# Redesigning a minibinder against ribosome modulation factor

The surface this binder covers on Pseudomonas ribosome modulation factor is made of helices and their neighboring loops, with aromatic side chains among small polar and charged ones. The binder, 93 residues long, meets it with its third and fourth helices.

Target: MAVDLPIPAPSGFDCWNRSLQGAFKKGVLAFLDGKPVSDCPYRDKRKDDGRLSWSRSYITAWHSGYQHCQRQQEAASE

Starting binder: SSSKSKNKEKVKRIIRSLAKAVIARIANGASIRATVRAFLRALRKIAGNLDYDEVYNMVQILYFAYQESPEAYEQALDQLVELIQEEVEKELG

A model of the two together, with the target as the first chain:
């Protein structure tokens, strides 16, 4: 059902669509690889023509995965 | 001008309050899909071109953040509010 994560899956994650789960996972992996938040691969490709796209949610999912993993590591270090 | 800036801030506060109510309903067991549809209906007059799938995805992320921490919730809430505010500003011209 859900994509594999190297961390426990958050509550309700299995209800997200597969692409959103993938974006979250990439954020988790980027944090674990020591990459900065500027490494997010998702961009609104239609921003210059004034149209919004669903990539905003993928950007947000990526950041959520990155920060989720960061918070778990910070909690474990306390 | 001061009037335009105050109107933008007033609209932003309204959007934020509505989004918080969405999360409160979901936290109390409401269907996410039904709650997002109601949210979009409430916004139709000021942001009628919002994409259901995008808002649904953002609300899912927001609810996840709500369960994680107050800081995560506020950050995700800011993102949803900005998404909606951008559409409001497009429709106002």
């Amino acid at each position: 059902m859900a994509v594999d994560l190297p961390i426990p899956a958050p509550s309700g994650f299995d209800c997200w669509n597969r692409s959103l789960q993938g974006a979250f996972k990439k954020g988790v992996l980027a944090f674990l690889d020591g990459k900065p938040v500027s490494d997010c691969p998702y961009r609104d490709k239609r921003k210059d023509d004034g149209r919004l796209s669903w990539s905003r949610s993928y950007i947000t999912a990526w950041h959520s995965g990155y920060q989720h993993c960061q918070r778990q590591q910070e909690a474990a270090s306390e | 001008s001061s009037s335009k800036s105050k109107n933008k801030e007033k609209v932003k506060r309204i959007i934020r309050s509505l989004a918080k109510a969405v999360i409160a309903r979901i936290a109390n067991g409401a269907s996410i899909r039904a709650t997002v549809r109601a949210f979009l209906r409430a916004l139709r007059k000021i942001a009628g071109n919002l994409d259901y799938d995008e808002v649904y995805n953002m609300v899912q992320i927001l609810y996840f953040a709500y369960q994680e921490s107050p800081e995560a919730y506020e950050q995700a809430l800011d993102q949803l509010v900005e998404l909606i505010q951008e559409e409001v500003e497009k429709e106002l011209g």

Every structure and outcome here is computed, and none is measured. Each design makes one or more replacements in the best binder so far, called the reference.

## Q60M + S69K + A72T

Binder Gln60 hydrogen-bonds to the backbone of target Cys15 and rests against Trp16. Binder Ser69 and Ala72 graze target Arg71. Does predicted binding go up, go down or stay flat?

Prediction: Down, sharply.

No reliable complex emerges. Methionine cannot make glutamine's hydrogen bond, and lysine may repel Arg71, but the effects cannot be separated.

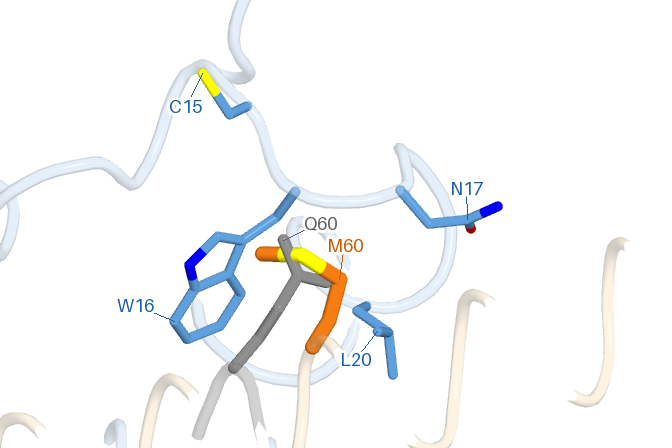
Q60M near target Cys15, Trp16, Asn17 and Leu20, with the old side chain gray, the new one orange and the target blue. In every panel, a dashed line is a polar contact in that particular model; some don't hold up in repeat predictions, and the text doesn't count them.

## M58Q + E68T + L83W

Binder Met58 lies against target Arg56, Ser57 and Thr60. Binder Glu68 hydrogen-bonds to target His68, and binder Leu83 contacts target Arg56. Would one anticipate weaker binding?

Prediction: Yes, much weaker binding is anticipated.

The binder finds no dependable position. Added polarity at 58, shorter reach at 68 and bulk at 83 are all possible causes.

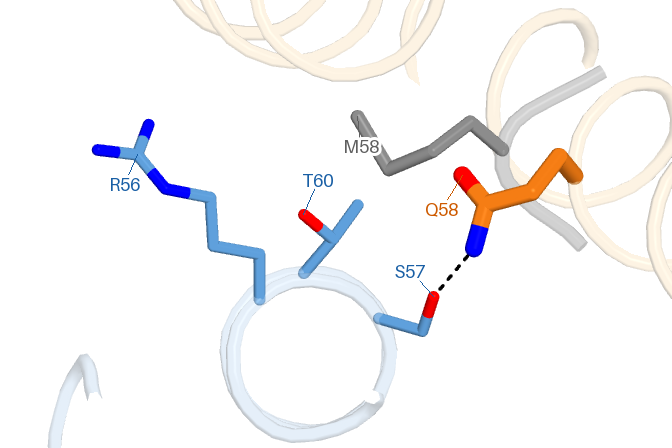
M58Q beside target Arg56, Ser57 and Thr60.

## I61V

Binder Ile61 sits among target Trp16, Ser57, Thr60 and Ala61. Is the binder improved by valine here?

Prediction: It appears not; modelled binding worsens greatly.

Removing just one methyl group leaves the complex uncertain. This central site probably needs more hydrophobic filling than valine provides.

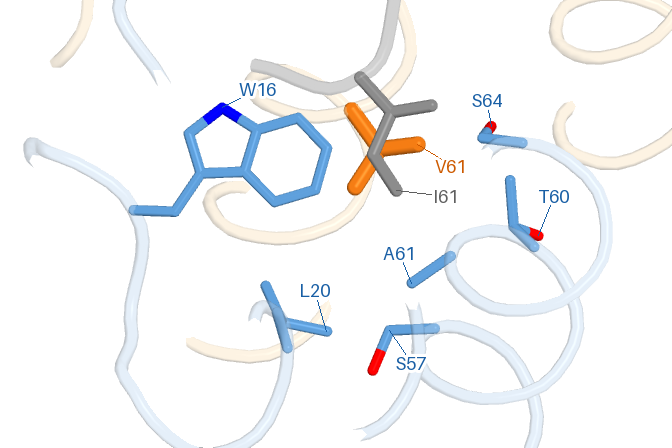
I61V among target Trp16, Leu20, Ser57, Thr60 and Ala61.

## Q67F + E82R + K90E

Binder Gln67 brushes target Ser11, binder Glu82 brushes target Arg56, and binder Lys90 hydrogen-bonds to the backbone of target Gly50. For someone ordering this design, is it better or worse than the reference?

Prediction: Worse; expected binding drops steeply.

No clear binding arrangement appears. Arginine at 82 may repel Arg56, and glutamate at 90 cannot donate lysine's hydrogen bond, though neither is tested alone.

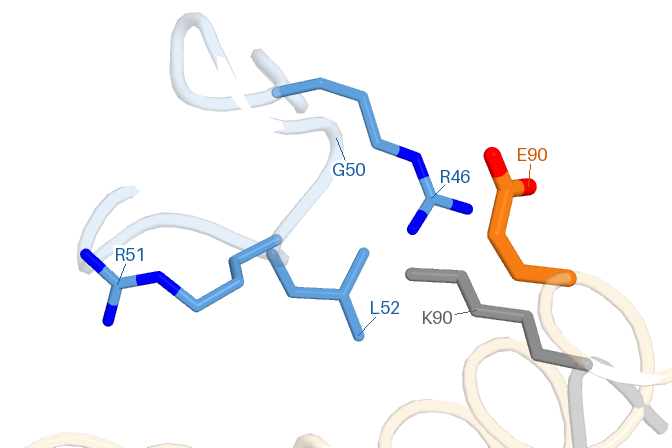
K90E near target Arg46, Gly50, Arg51 and Leu52.

## Q60M + F64Y + E86S

Binder Gln60 bonds to the backbone of target Cys15. Binder Phe64 nestles among target Pro10, Trp16, Phe24, Ser64 and His68, while binder Glu86 forms a salt bridge with target Arg56. Could these replacements tighten the hold?

Prediction: No, the computed hold is far looser.

The complex is unresolved. Giving up both the hydrogen bond and the salt bridge may be costly, but no single replacement can be blamed.

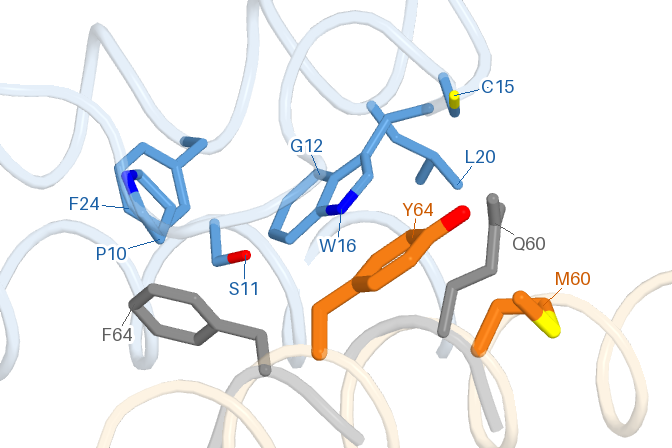
Q60M and F64Y near target Pro10, Cys15, Trp16 and Phe24.

## Y56Q

Binder Tyr56, on the third helix, has no lasting contact with the target. Does glutamine here reduce predicted affinity?

Prediction: No, it raises it greatly.

Gln56 makes no lasting contact either, but binder Leu20-facing Ile61 now reaches that target leucine. Perhaps removing the ring lets the helix settle more closely; the contacts do not fully explain so large a gain. This design becomes the reference.

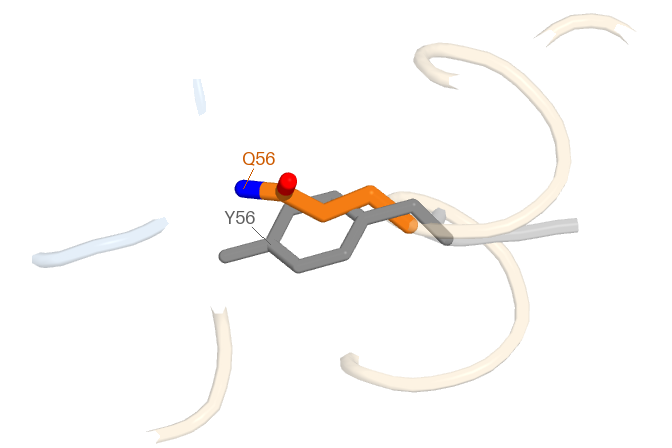
Y56Q, with no target residue close enough to be drawn.

## R33K + D51K + E68K

Binder Arg33 has no regular target partner, and binder Asp51 skims target Trp54. Binder Glu68 now both hydrogen-bonds to target His68 and forms a salt bridge with target Arg71. Is predicted binding up, down or flat?

Prediction: Down, by a wide margin.

The binder cannot be placed reliably. Lysine at 68 would turn attraction to Arg71 into repulsion, although the other replacements may also contribute.

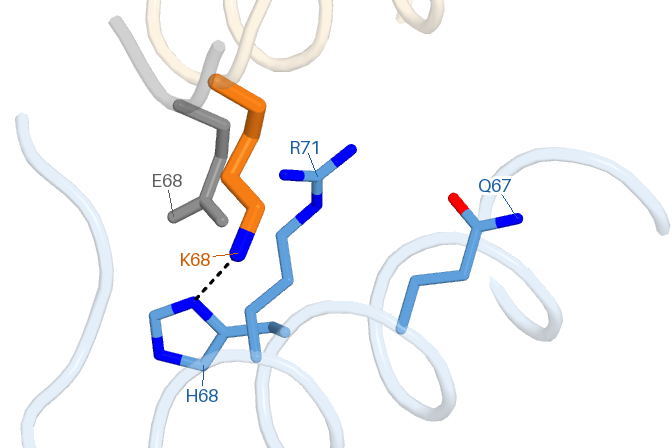
E68K beside target Gln67, His68 and Arg71.

## N57I + I61Y + E82Q

Binder Asn57 hydrogen-bonds to target Asn17 and Ser57. Binder Ile61 fills the site by target Trp16, Leu20 and Ala61, and binder Glu82 grazes target Arg56. Should we expect weaker binding than the reference?

Prediction: Yes, far weaker binding is expected.

No convincing complex forms. Isoleucine cannot make asparagine's side-chain hydrogen bonds, and tyrosine may be too large for position 61.

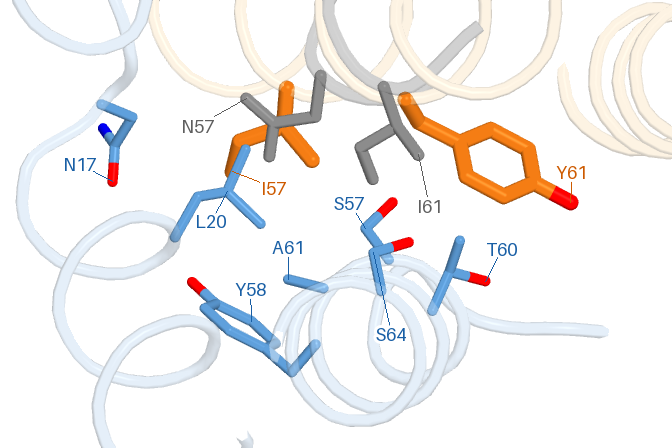
N57I and I61Y near target Asn17, Leu20, Ser57 and Ala61.

## D51S

Binder Asp51, in the loop before the third helix, only brushes target Trp54. Does serine improve the binder?

Prediction: It appears not; computed binding is much worse.

Ser51 has no persistent target contact, and binder Glu54 loses its hydrogen bonds to target Arg56 and Ser57. Aspartate often stabilizes the start of a helix, so its role may be structural.

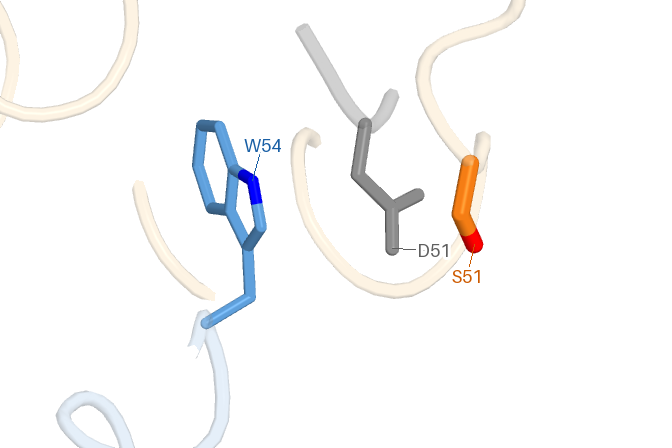
D51S beside target Trp54.

## A72L + E86T + K90L

Binder Ala72 skims target Arg71, binder Glu86 pairs with target Arg56, and binder Lys90 lightly touches target Gly50 and Arg51. Would ordering this design get us a better or worse binder?

Prediction: Worse; expected binding drops.

All three new side chains find partners: Leu72 meets target Gln67, Thr86 meets target Leu52, and Leu90 meets target Gly50 and Arg51. Binder Gln79 also gains a hydrogen bond to target Arg56. These gains apparently fail to offset the lost salt bridge and the loss of binder Glu54's hydrogen bonds.

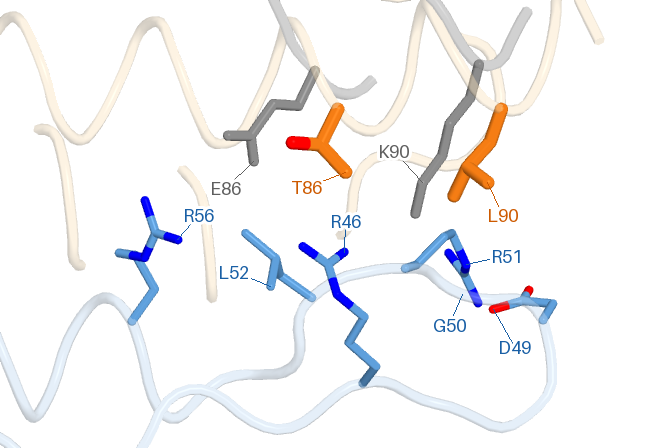
E86T and K90L near target Gly50, Arg51, Leu52 and Arg56.

## E86W + E87R + K90Q

Binder Glu86 has its salt bridge to target Arg56, binder Glu87 leans on target Leu52, and binder Lys90 grazes target Gly50 and Arg51. Could this set give a tighter hold?

Prediction: No, a much looser hold is predicted.

The binder's placement becomes uncertain. Removing two acids and adding an arginine probably suits this arginine-rich part of the target poorly.

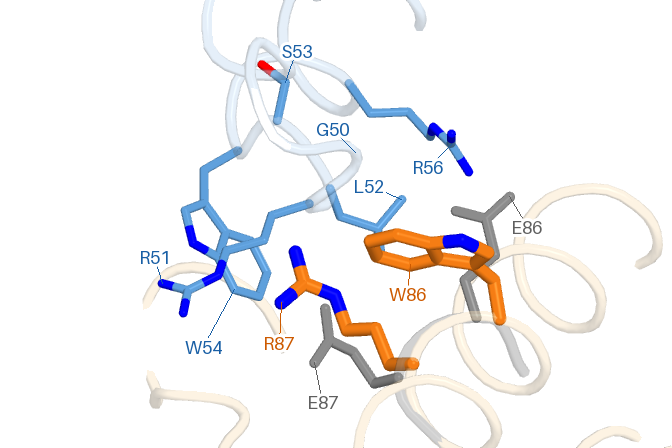
E86W and E87R laid onto the earlier design's pose, near target Arg51, Leu52, Trp54 and Arg56.

## L50F + A72E + Q79M

Binder Leu50 has no consistent target contact. Binder Ala72 brushes target Arg71, and binder Gln79 brushes target Arg56 and Thr60. Do these replacements reduce affinity?

Prediction: Yes, computed affinity falls heavily.

No trustworthy complex results, and the faint original contacts do not explain why.

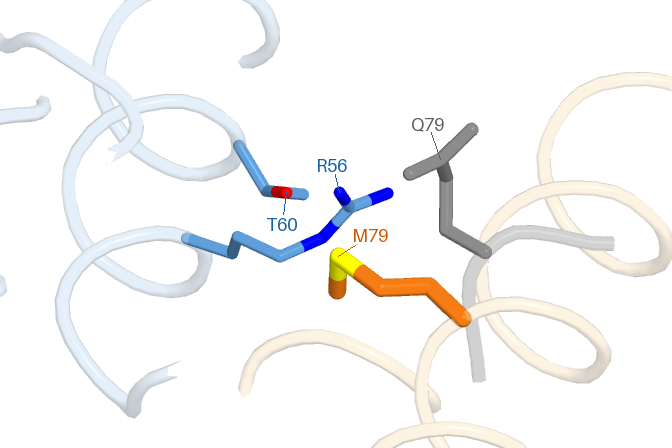
Q79M beside target Arg56 and Thr60.

## L50V + N57Y + I61T

Binder Leu50 has no regular partner, binder Asn57 bonds to target Asn17 and Ser57, and binder Ile61 sits by target Trp16, Leu20 and Ala61. Up, down or flat for predicted binding?

Prediction: Down, steeply.

The complex is poorly defined. Tyrosine may crowd the site at 57, while threonine is smaller and more polar than isoleucine, which echoes the shortfall suggested by I61V.

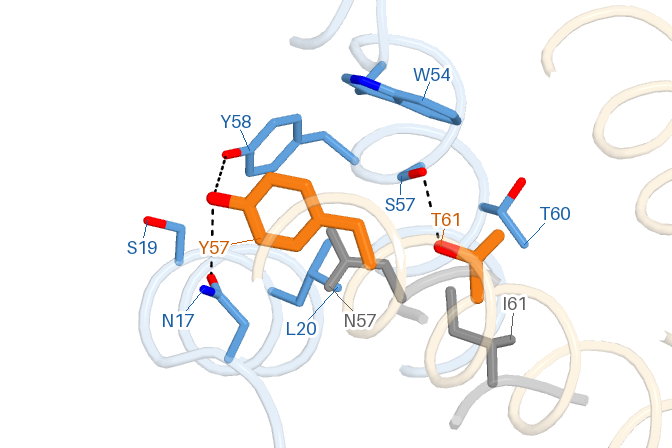
N57Y and I61T near target Asn17, Leu20, Ser57 and Thr60.

## A72Y

Binder Ala72, on the fourth helix, makes only glancing contact with target Arg71. Would one anticipate weaker binding with tyrosine?

Prediction: Yes, much weaker binding is anticipated.

This replacement alone leaves the binder without a reliable placement. A large, rigid ring may not fit here.

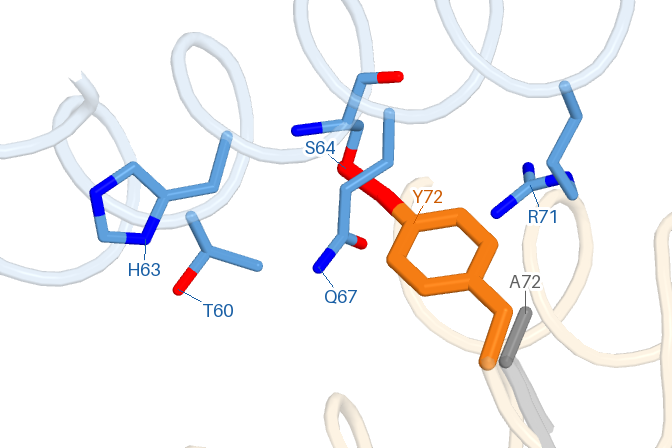
A72Y near target His63, Ser64, Gln67 and Arg71.

## I61L + F64Y

Binder Ile61 contacts target Trp16, Leu20, Ser57, Thr60 and Ala61. Binder Phe64 lies among target Pro10, Trp16, Phe24, Ser64 and His68. Is the binder improved by this pair?

Prediction: It appears so; modelled binding improves.

Leu61 keeps its predecessor's partners except Ser57. Tyr64 retains the ring's contacts and adds hydrogen bonds to target His68 and Arg71. Binder Gln60 loses its bond to target Cys15 but reaches target Leu20.

Leucine preserves hydrophobic volume, and tyrosine's hydroxyl plausibly suits the site's polar rim. Credit cannot be divided, especially as F64Y also appeared in a design that fared badly. Both replacements join Y56Q in the reference.

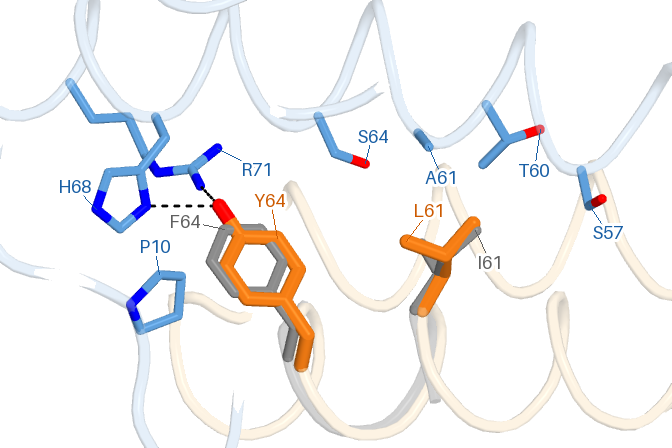
I61L and F64Y near target Pro10, Thr60, Ala61, His68 and Arg71.

## M58F + Q60M + A72M

Binder Met58 touches target Ser57 and Thr60, binder Gln60 lies against target Trp16 and Leu20, and binder Ala72 skims target Arg71. If we order this design, should we expect better or worse?

Prediction: Better; expected binding improves.

Phe58 contacts target Trp54, Arg56 and Ser57, Met60 rests on target Trp16, and Met72 lies against target Arg71. Binder Ile32 reaches target Cys15, binder Val55 reaches target Trp54, and binder Gln56 bonds to the Cys15 backbone. Binder Glu54 and Asn57 lose their hydrogen bonds to target Ser57.

Broader nonpolar contact probably outweighs those losses. Q60M featured in two poor designs, but here Gln60 had already lost its backbone bond, which may make methionine less costly. All three replacements enter the reference.

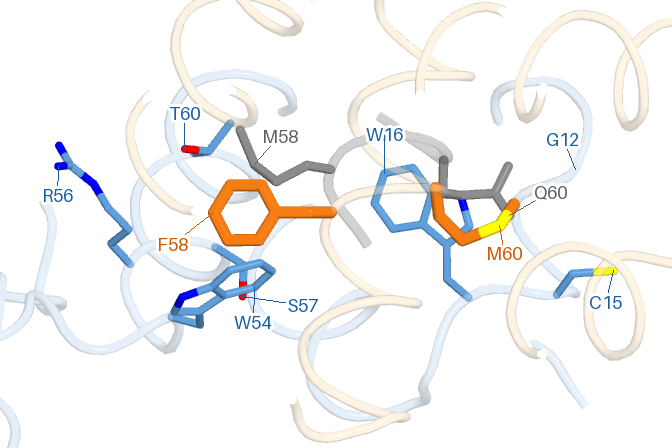
M58F and Q60M near target Cys15, Trp16, Trp54, Arg56 and Ser57.

## E54D + Y63W + L83I

Binder Glu54 rests on target Trp54, binder Tyr63 grazes target Ser11, and binder Leu83 contacts target Leu52, Trp54 and Arg56. Could these replacements tighten the hold?

Prediction: No, the modelled hold is far looser.

Asp54 still touches target Trp54, but binder Ile83, Val55 and Leu80 no longer do. Trp63 has no lasting partner, and binder Gln56 loses its bond to target Cys15. A salt bridge gained between binder Glu86 and target Arg56 does not compensate. Poorer enclosure of Trp54 is a likely cause.

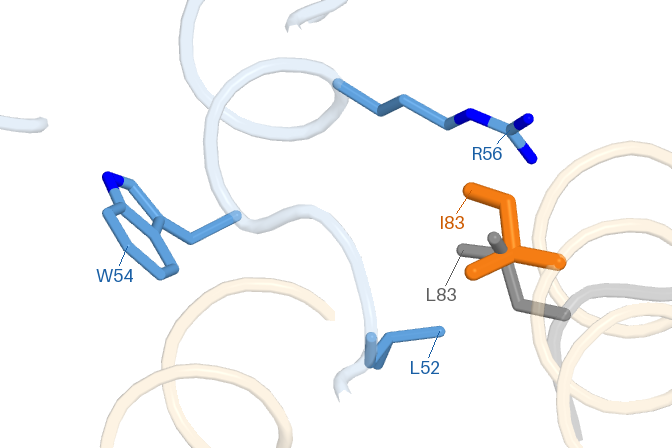
L83I beside target Leu52, Trp54 and Arg56.

## The best design overall

The best design carries Y56Q + M58F + Q60M + I61L + F64Y + A72M. It is predicted to bind far better than the start, with a confidently modelled interface.

Final binder: SSSKSKNKEKVKRIIRSLAKAVIARIANGASIRATVRAFLRALRKIAGNLDYDEVQNFVMLLYYAYQESPEMYEQALDQLVELIQEEVEKELG

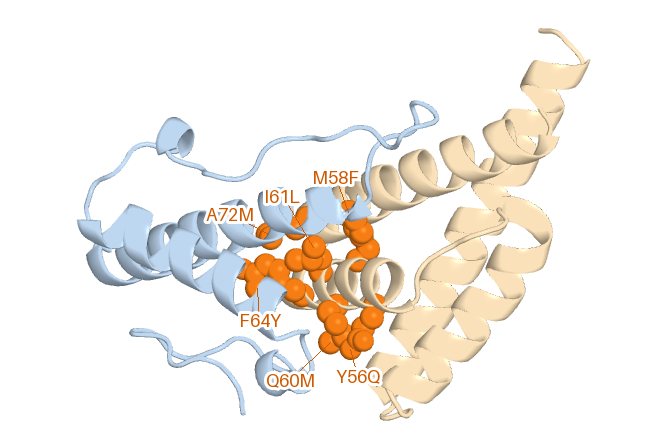
The final complex, with the target pale blue, the binder pale orange and the changed side chains as orange spheres.

## What this target wants

The predictions favor nonpolar cover for the target's two exposed tryptophans. Binder Met60, Leu61 and Tyr64 gather around target Trp16, with a leucine-sized side chain at 61 and an aromatic ring at 64 whose hydroxyl reaches target His68 and Arg71. Binder Leu50, Val55, Phe58, Leu80, Leu83 and Ile84 surround target Trp54.

Around these patches, they favor polar partners: binder Gln56 for the backbone of target Cys15, and binder Asn57 for target Asn17. Acids suit the basic edges, where binder Glu68 pairs with target Arg71, Glu86 with target Arg46, and Glu87 with target Lys47 and Arg51.

The clearest things to avoid, each tested alone, are valine at binder position 61, serine at 51, and tyrosine at 56 or 72. Designs that remove the acids at 68, 86 or 87 also have weaker predicted binding, though always alongside other replacements.